A glutamate near the end of a helix stood out on the target, interleukin-20 (isoform X2): in the starting model, the nanobody's CDR3 hydrogen-bonded to it through both backbone and side chain. All structures and binding effects described here came from computation rather than measurement.

Target sequence: MESQANDQNIDFRVLRNAGSLQDTEPSDRCCLLRHLLGLYLDRVFRNYQTSDHHTLRKISSLANSFLTIKKDLQLCHTYTTCHCGEEATEKYRQILSHFEQLEPQAAAVKVLGELDILLRWMKETEQG

Starting nanobody: QVQLVESGGGLVQPGGSLRLSCAASRSGSFIRAMGWYRQAPGKERESVASHRVSGSTNYADSVKGRFTISRDNAKNTVYLQMNSLKPEDTAVYYCTTTGLLTRERSWGQGTQVTVSS

The predicted pose of the binder on its target:
Amino acid sequence: MESQANDQNIDFRVLRNAGSLQDTEPSDRCCLLRHLLGLYLDRVFRNYQTSDHHTLRKISSLANSFLTIKKDLQLCHTYTTCHCGEEATEKYRQILSHFEQLEPQAAAVKVLGELDILLRWMKETEQG
Amino acid sequence: QVQLVESGGGLVQPGGSLRLSCAASRSGSFIRAMGWYRQAPGKERESVASHRVSGSTNYADSVKGRFTISRDNAKNTVYLQMNSLKPEDTAVYYCTTTGLLTRERSWGQGTQVTVSS
């Protein structure tokens, strides 16, 4: 009989299960980051339901910050290369596929819980 | 970490001109702003000019009309054209960047500008 994987118990992490973000070539990281910011803005923050006003205020602040970063990345793409090669596109497709294996609220909770992975990757990507 | 390479400092007579340049070692895709600060002996470091990724520029009041900041995004390089230099412009000029993602500031090593007769 199969292991716990065959129990269809999907105890996995969306960003980690799509492989290491660190494996992405530096030229592709801008494009992958733009996609991930879009995922958080369009699907994670919007679908996260809570009655806790403190948490809602935090999410609003994050959303504002992510919107600003995404806009600035668009400006960089206009003036410098923000390469959207096949590696970035495929890695994002895999992340989105994992995200879509979950019910929308559960997916939002899971991916918001992985925010530290994204933030650390952003810092490391900027530092070099 | 963004590495900054400065050039163009030196000794110049009052009324003269200098052009500073600063190249960042990485793509501009992760730099929100590039600019210049300066520090004269015995004084605090002060902002001189900045150029944001949006194209917006800012200048200290003391240099408006005399200094011009420009950016070559393809080379990830910022320039400071300094005209009508005065003895009070004498300082170490530091190139600086702010990160697009973290908003953290990085500094160059500085280049000396000396304006004296």
């Amino acid at each position: 009989m199969e292991s716990q994987a065959n129990d269809q118990n999907i105890d996995f992490r969306v960003l980690r299960n799509a492989g290491s973000l660190q494996d992405t070539e530096p030229s592709d990281r801008c494009c992958l980051l733009r996609h991930l910011l879009g995922l958080y803005l369009d699907r994670v923050f919007r679908n996260y339901q809570t009655s806790d006003h403190h948490t809602l205020r935090k999410i609003s602040s994050l959303a504002n910050s992510f919107l600003t970063i995404k806009k600035d990345l668009q400006l960089c793409h206009t003036y410098t290369t923000c390469h959207c090669g096949e590696e970035a596109t495929e890695k994002y497709r895999q992340i989105l596929s994992h995200f879509e294996q979950l019910e929308p609220q559960a997916a939002a909770v899971k991916v918001l819980g992985e925010l530290d992975i994204l933030l650390r990757w952003m810092k490391e990507t900027e530092q070099g | 970490q963004v590495q900054l390479v400065e050039s163009g400092g030196g000794l110049v007579q009052p009324g003269g001109s200098l052009r500073l340049s600063c190249a960042a070692s990485r793509s501009g895709s992760f730099i929100r702003a590039m600019g210049w600060y300066r520090q004269a002996p015995g004084k605090e470091r002060e902002s001189v000019a900045s150029h944001r990724v949006s194209g917006s520029t800012n200048y200290a009041d003391s240099v408006k009309g005399r200094f011009t900041i420009s950016r070559d995004n393809a080379k990830n390089t910022v320039y400071l054209q300094m005209n009508s230099l005065k003895p009070e412009d004498t300082a170490v000029y530091y190139c600086t960047t702010t990160g697009l993602l973290t908003r953290e500031r990085s500094w160059g090593q500085g280049t000396q500008v000396t304006v004296s007769s």

Numbering ran sequentially along each chain, not by an antibody scheme. The glutamate, Glu126, lay near a hydrophobic patch that included Leu33, Leu73 and Met122 and was covered by the binder's Phe30, Leu100 and Leu101. The target's Asp72 formed salt bridges with the binder's Arg32 and Arg103. Each round was compared with the parent sequence, the best design up to that point.

The first round combined Arg26His, Ser27Thr and Phe30Tyr in CDR1, and predicted affinity was higher. Tyr30 kept the ring's contacts with the target's Leu73 and Thr125 and exchanged Cys30 for Glu126, while positions 26 and 27 stayed peripheral. A hydroxyl-bearing ring may suit this partly polar edge, although no swap was tested alone. All three entered the parent sequence.

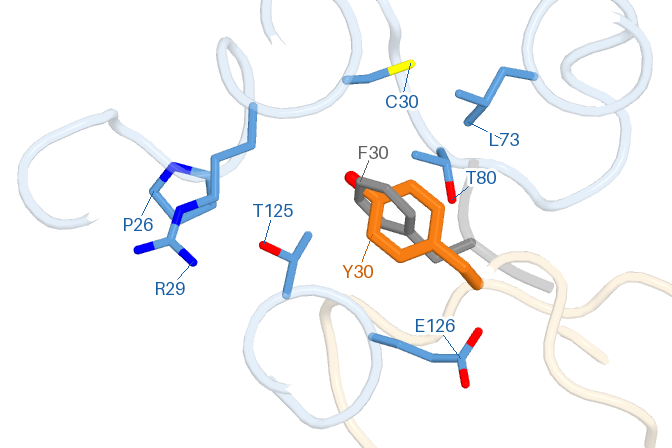
Phe30Tyr near the target's Leu73, Thr125 and Glu126, with the old side chain gray, the new one orange and target residues blue. Only one of the repeated predictions is pictured each time, with dashes for its possible hydrogen bonds; the description keeps to bonds found in a majority of the models.

Ser29Arg, Leu100Ile and Leu101Ile together scored about level with the parent sequence, which was retained. Ile100 added the target's Ile69 and Cys76 to its contacts, Ile101 lost Leu33 and Thr125, and Arg29 only grazed the surface. Gains and losses in packing may have cancelled.

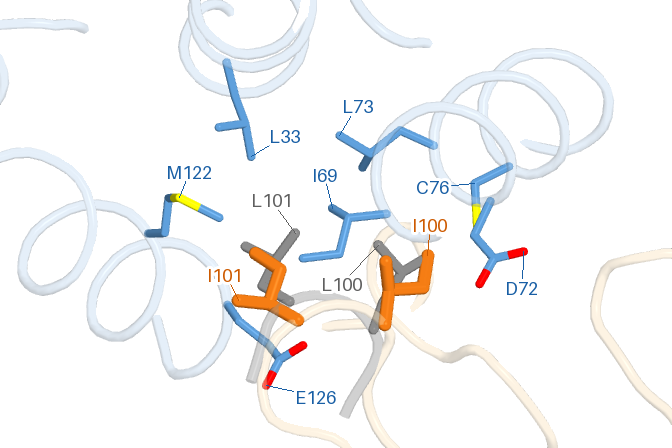
Leu100Ile and Leu101Ile among the target's Leu33, Ile69, Leu73 and Met122.

Pairing Ser29Arg with Leu100Lys was expected to reduce affinity. Arg29 hydrogen-bonded to the backbone of the target's Pro26, and Lys100 to that of Asp72, but position 100 left Leu73. Since Arg29 had appeared in the neutral variant, the likelier cause was a charge replacing hydrophobic packing.

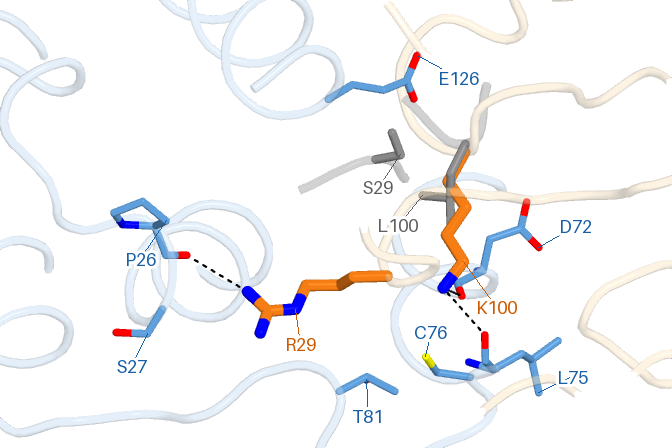
Leu100Lys and Ser29Arg with the target's Pro26, Asp72 and Cys76.

Gly28Arg with Gly99Ser underperformed in silico. Ser99 gained a hydrogen bond to the target's Glu126, but the binder's Tyr30 shifted from Thr125 and Glu126 toward Cys76 and His77, and Arg103 lost its salt bridge. Side chains at these glycine positions may have displaced the loops.

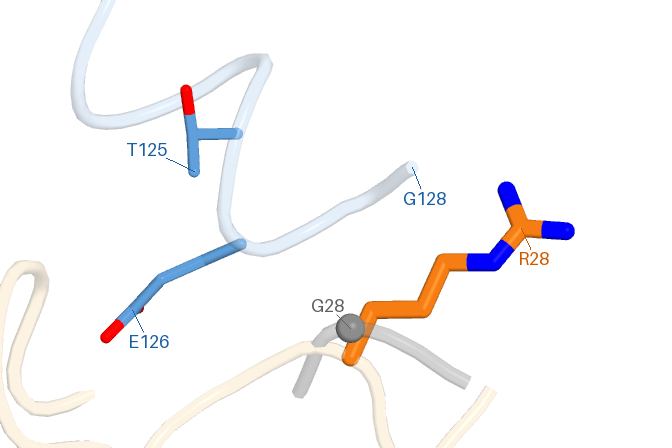
Gly28Arg beside the target's Thr125, Glu126 and Gly128.

The swaps Leu100Ile, Leu101Tyr and Arg103Tyr scored below the parent sequence. Tyr101 reached further across the hydrophobic patch, to Ile69 and Leu73, while Tyr103 offered the target's Asp72 a hydrogen bond in place of a salt bridge. The lost charge pairing, or the ring's bulk at 101, may have outweighed the added packing.

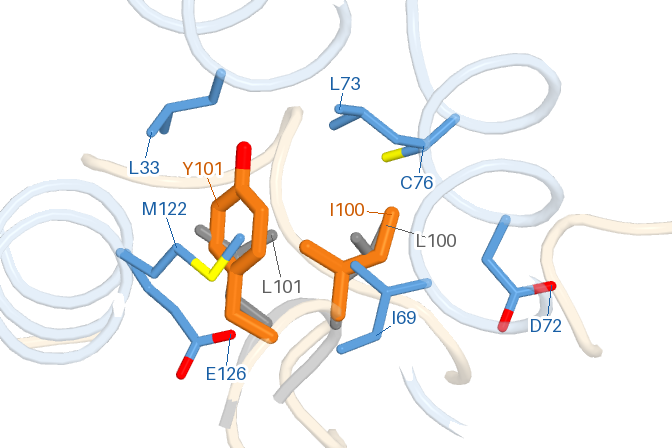
Leu101Tyr and Leu100Ile against the target's Leu33, Ile69, Leu73 and Met122.

With Arg32Asn, Arg103Tyr and Glu104Trp, predicted affinity was far lower. The complex could not be modelled reliably, so the new contacts were unknown. Removing both arginines that had paired with the target's Asp72 was one plausible cause.

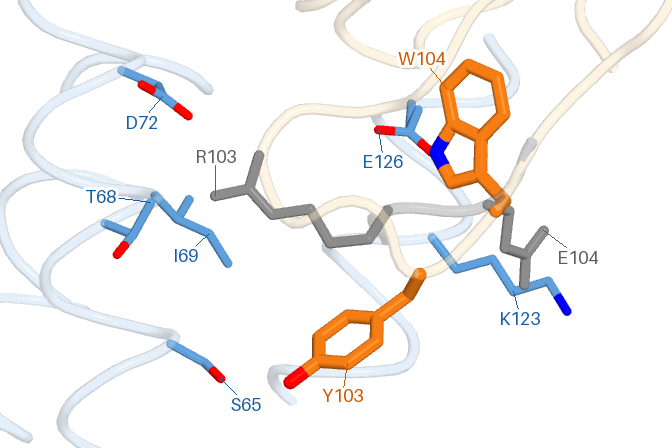
Arg103Tyr and Glu104Trp, laid onto the parent's pose, near the target's Asp72 and Lys123.

Ser54Ile, in CDR2, left predicted affinity essentially unchanged and was not adopted. The isoleucine settled against the target's Leu75 and Cys76, but the binder's Val53 lost Asp72 and Leu75, suggesting that one neighbour had merely displaced the other.

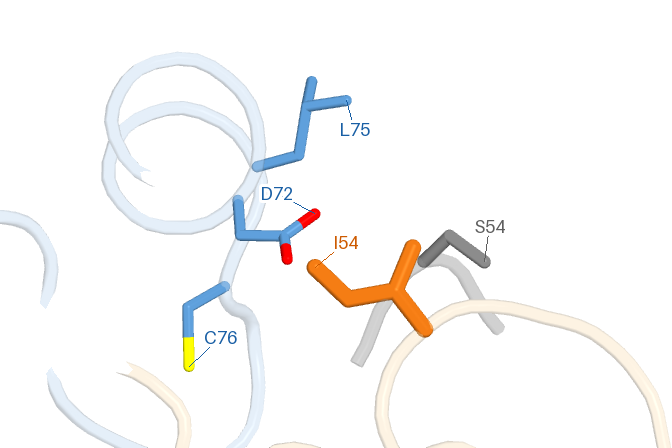
Ser54Ile beside the target's Asp72, Leu75 and Cys76.

Tyr30Phe and Leu100Arg were together expected to hurt severely. No dependable binding mode emerged. Phenylalanine had been accommodated in the starting design, so suspicion fell on Arg100, which, like lysine, put a charge where leucine had covered the target's Leu73.

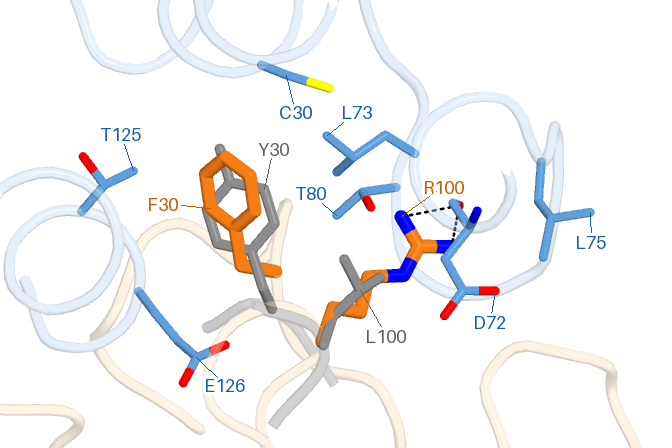
Tyr30Phe and Leu100Arg with the target's Asp72, Leu73 and Thr125.

A round of Gly99Val, Leu101Glu and Thr102Ile in CDR3 scored far below the parent sequence. The variant's placement was uncertain, and each swap was suspect. Valine could crowd the loop, glutamate brought a negative charge to a hydrophobic patch beside the target's Glu126, and isoleucine lacked the hydroxyl with which Thr102 had bonded to that residue.

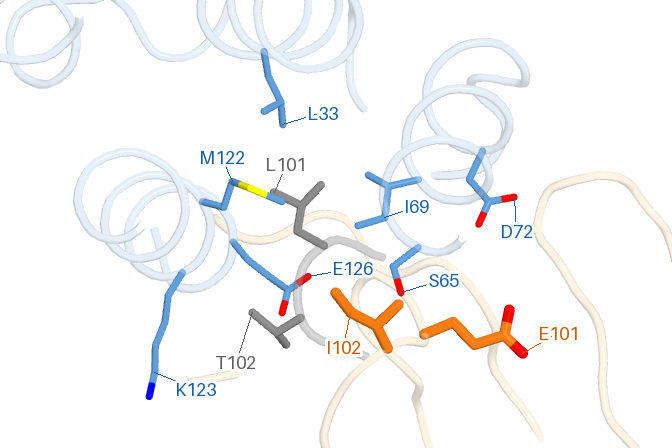
Leu101Glu and Thr102Ile, laid onto the parent's pose, near the target's Met122, Lys123 and Glu126.

Arg32Tyr with Thr98Ile outperformed the parent sequence in silico and replaced it. Tyr32 lay against the target's Asp72 instead of forming a salt bridge, and position 98 made no stable contact before or after. The contacts did not explain the gain, though Ile98 might have supported the loop from within.

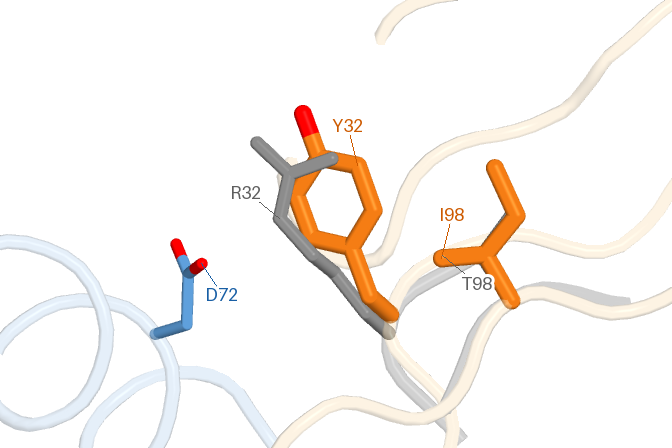
Arg32Tyr and Thr98Ile with the target's Asp72.

On its own, Leu101Ala was expected to reduce affinity sharply. Leucine had rested on the target's Leu33, Met122 and Glu126, whereas the alanine variant had no reliable pose. A methyl group was presumably too small to fill this space, marking Leu101 as a likely anchor.

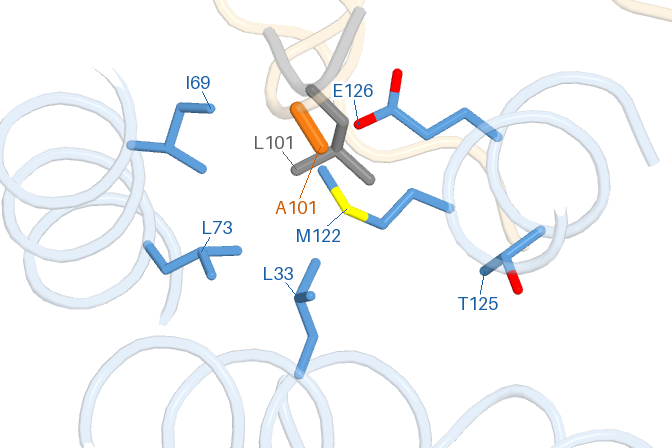
Leu101Ala facing the target's Leu33, Met122 and Glu126.

Gly28Tyr plus Tyr30Asn underperformed in silico by a wide margin. Tyr28 found the target's Pro26 and Ser27, but Asn30 kept only Leu73 of the old ring's partners, adding Cys76 and giving up Thr78, Thr125 and Glu126. The small amide apparently could not span the site, though losing Gly28 may also have mattered.

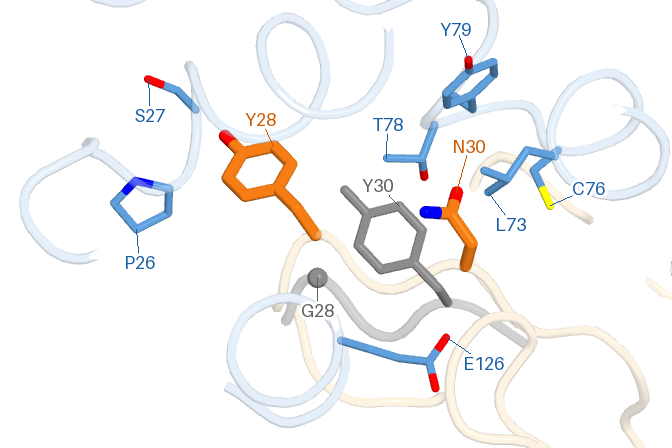
Tyr30Asn and Gly28Tyr with the target's Pro26, Ser27, Leu73 and Cys76.

Predicted affinity was much lower after Val53Ala, Leu101Ile and Arg103Leu. No trustworthy complex was obtained. Ile101 had been tolerated earlier, which pointed toward the loss of Val53's packing on the target's Leu75 and Cys76, or of Arg103's salt bridge to Asp72.

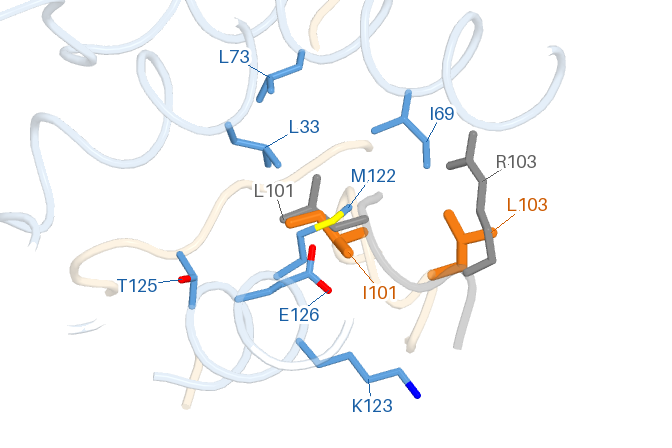
Leu101Ile and Arg103Leu near the target's Leu33, Met122 and Glu126.

The single swap Ser29Gly was expected to enhance affinity and was carried forward. Serine had only brushed the target's Thr78 and Glu126, whereas glycine hydrogen-bonded to Thr78 through its backbone. Its conformational freedom probably let CDR1 approach more closely.

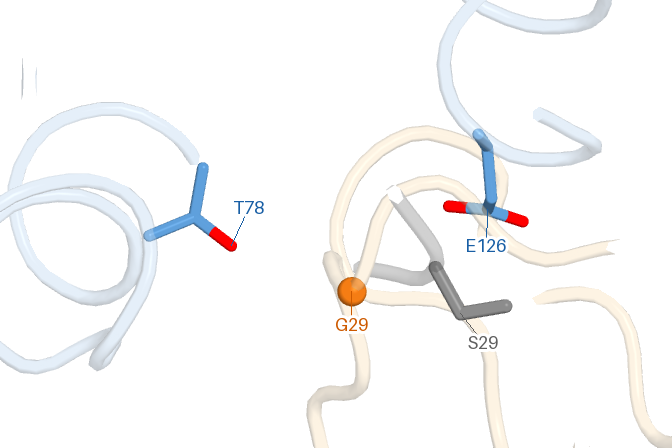
Ser29Gly beside the target's Thr78 and Glu126.

Tyr32Phe together with Leu100Gln scored far below the parent sequence. Phe32 still rested on the target's Asp72. Gln100 hydrogen-bonded to the Asp72 backbone but abandoned Ile69, Leu73 and Cys76. The resemblance to Lys100 suggested that a polar bond was a poor substitute for hydrophobic packing here.

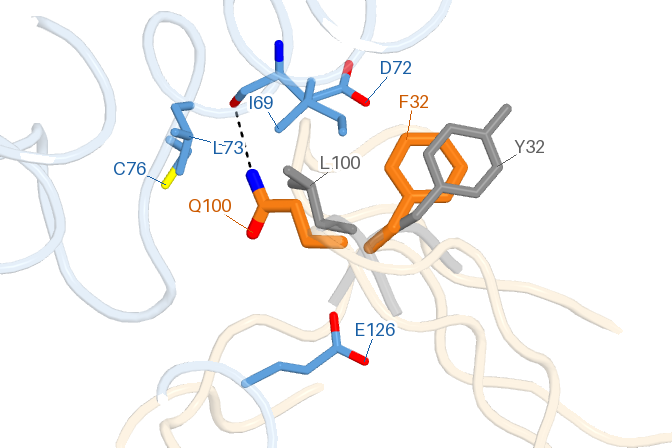
Leu100Gln and Tyr32Phe with the target's Ile69, Asp72, Leu73 and Cys76.

Gly29Thr and Tyr30Val were jointly expected to hurt considerably. Thr29 lost the backbone bond to the target's Thr78, and Val30 reached only Cys76, leaving all the tyrosine's partners. Either loss could have contributed.

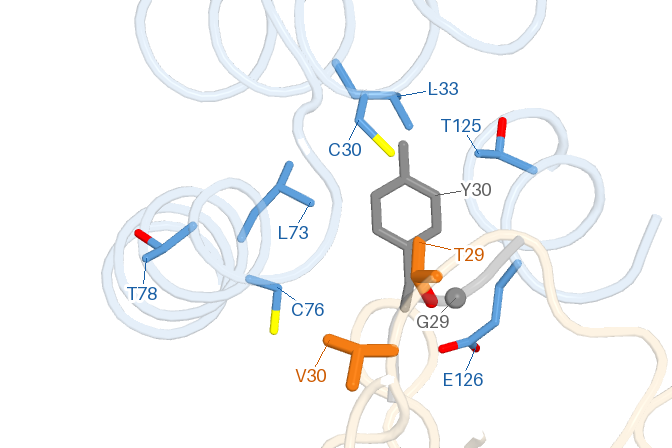
Tyr30Val and Gly29Thr among the target's Leu73, Cys76, Thr78 and Thr125.

The best design overall was the parent sequence produced by Ser29Gly, which also carried Arg26His, Ser27Thr, Phe30Tyr, Arg32Tyr and Thr98Ile. It scored far above the starting nanobody, and its interface was modelled with confidence.

Final nanobody: QVQLVESGGGLVQPGGSLRLSCAASHTGGYIYAMGWYRQAPGKERESVASHRVSGSTNYADSVKGRFTISRDNAKNTVYLQMNSLKPEDTAVYYCTTIGLLTRERSWGQGTQVTVSS

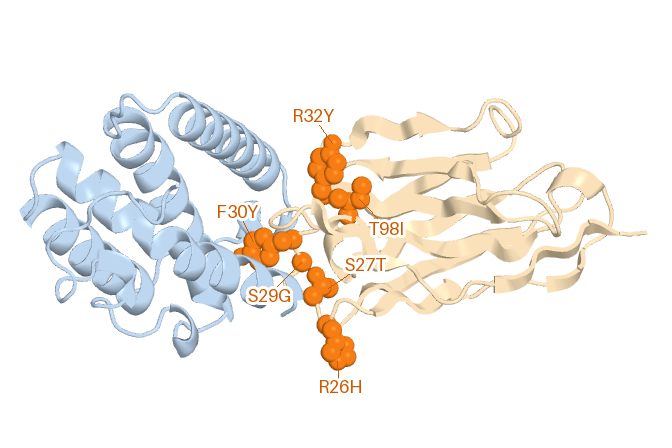
The final complex, with the target pale blue, the binder pale orange and side chains that differ from the start as orange spheres.

The predictions favored a binder that covered the target's hydrophobic patch and surrounded Glu126 with hydrogen bonds, from the backbone of positions 100 to 102, the Thr102 hydroxyl and CDR1 residues 27 and 28. Positions 100 and 101 called for leucine-sized aliphatic side chains, and position 30 for an aromatic ring reaching from Leu73 to Thr125. Glycines at 28 and 29 allowed backbone bonds to Thr78. Around the target's Asp72, the preferred arrangement combined packing by Tyr32 and Val53 with a salt bridge from Arg103, although none was tested in isolation. The features to avoid, mostly inferred from combined swaps, were polar or charged residues at 100, alanine or glutamate at 101, small side chains at 30, added bulk at 28 or 99, and loss of the charge at 103.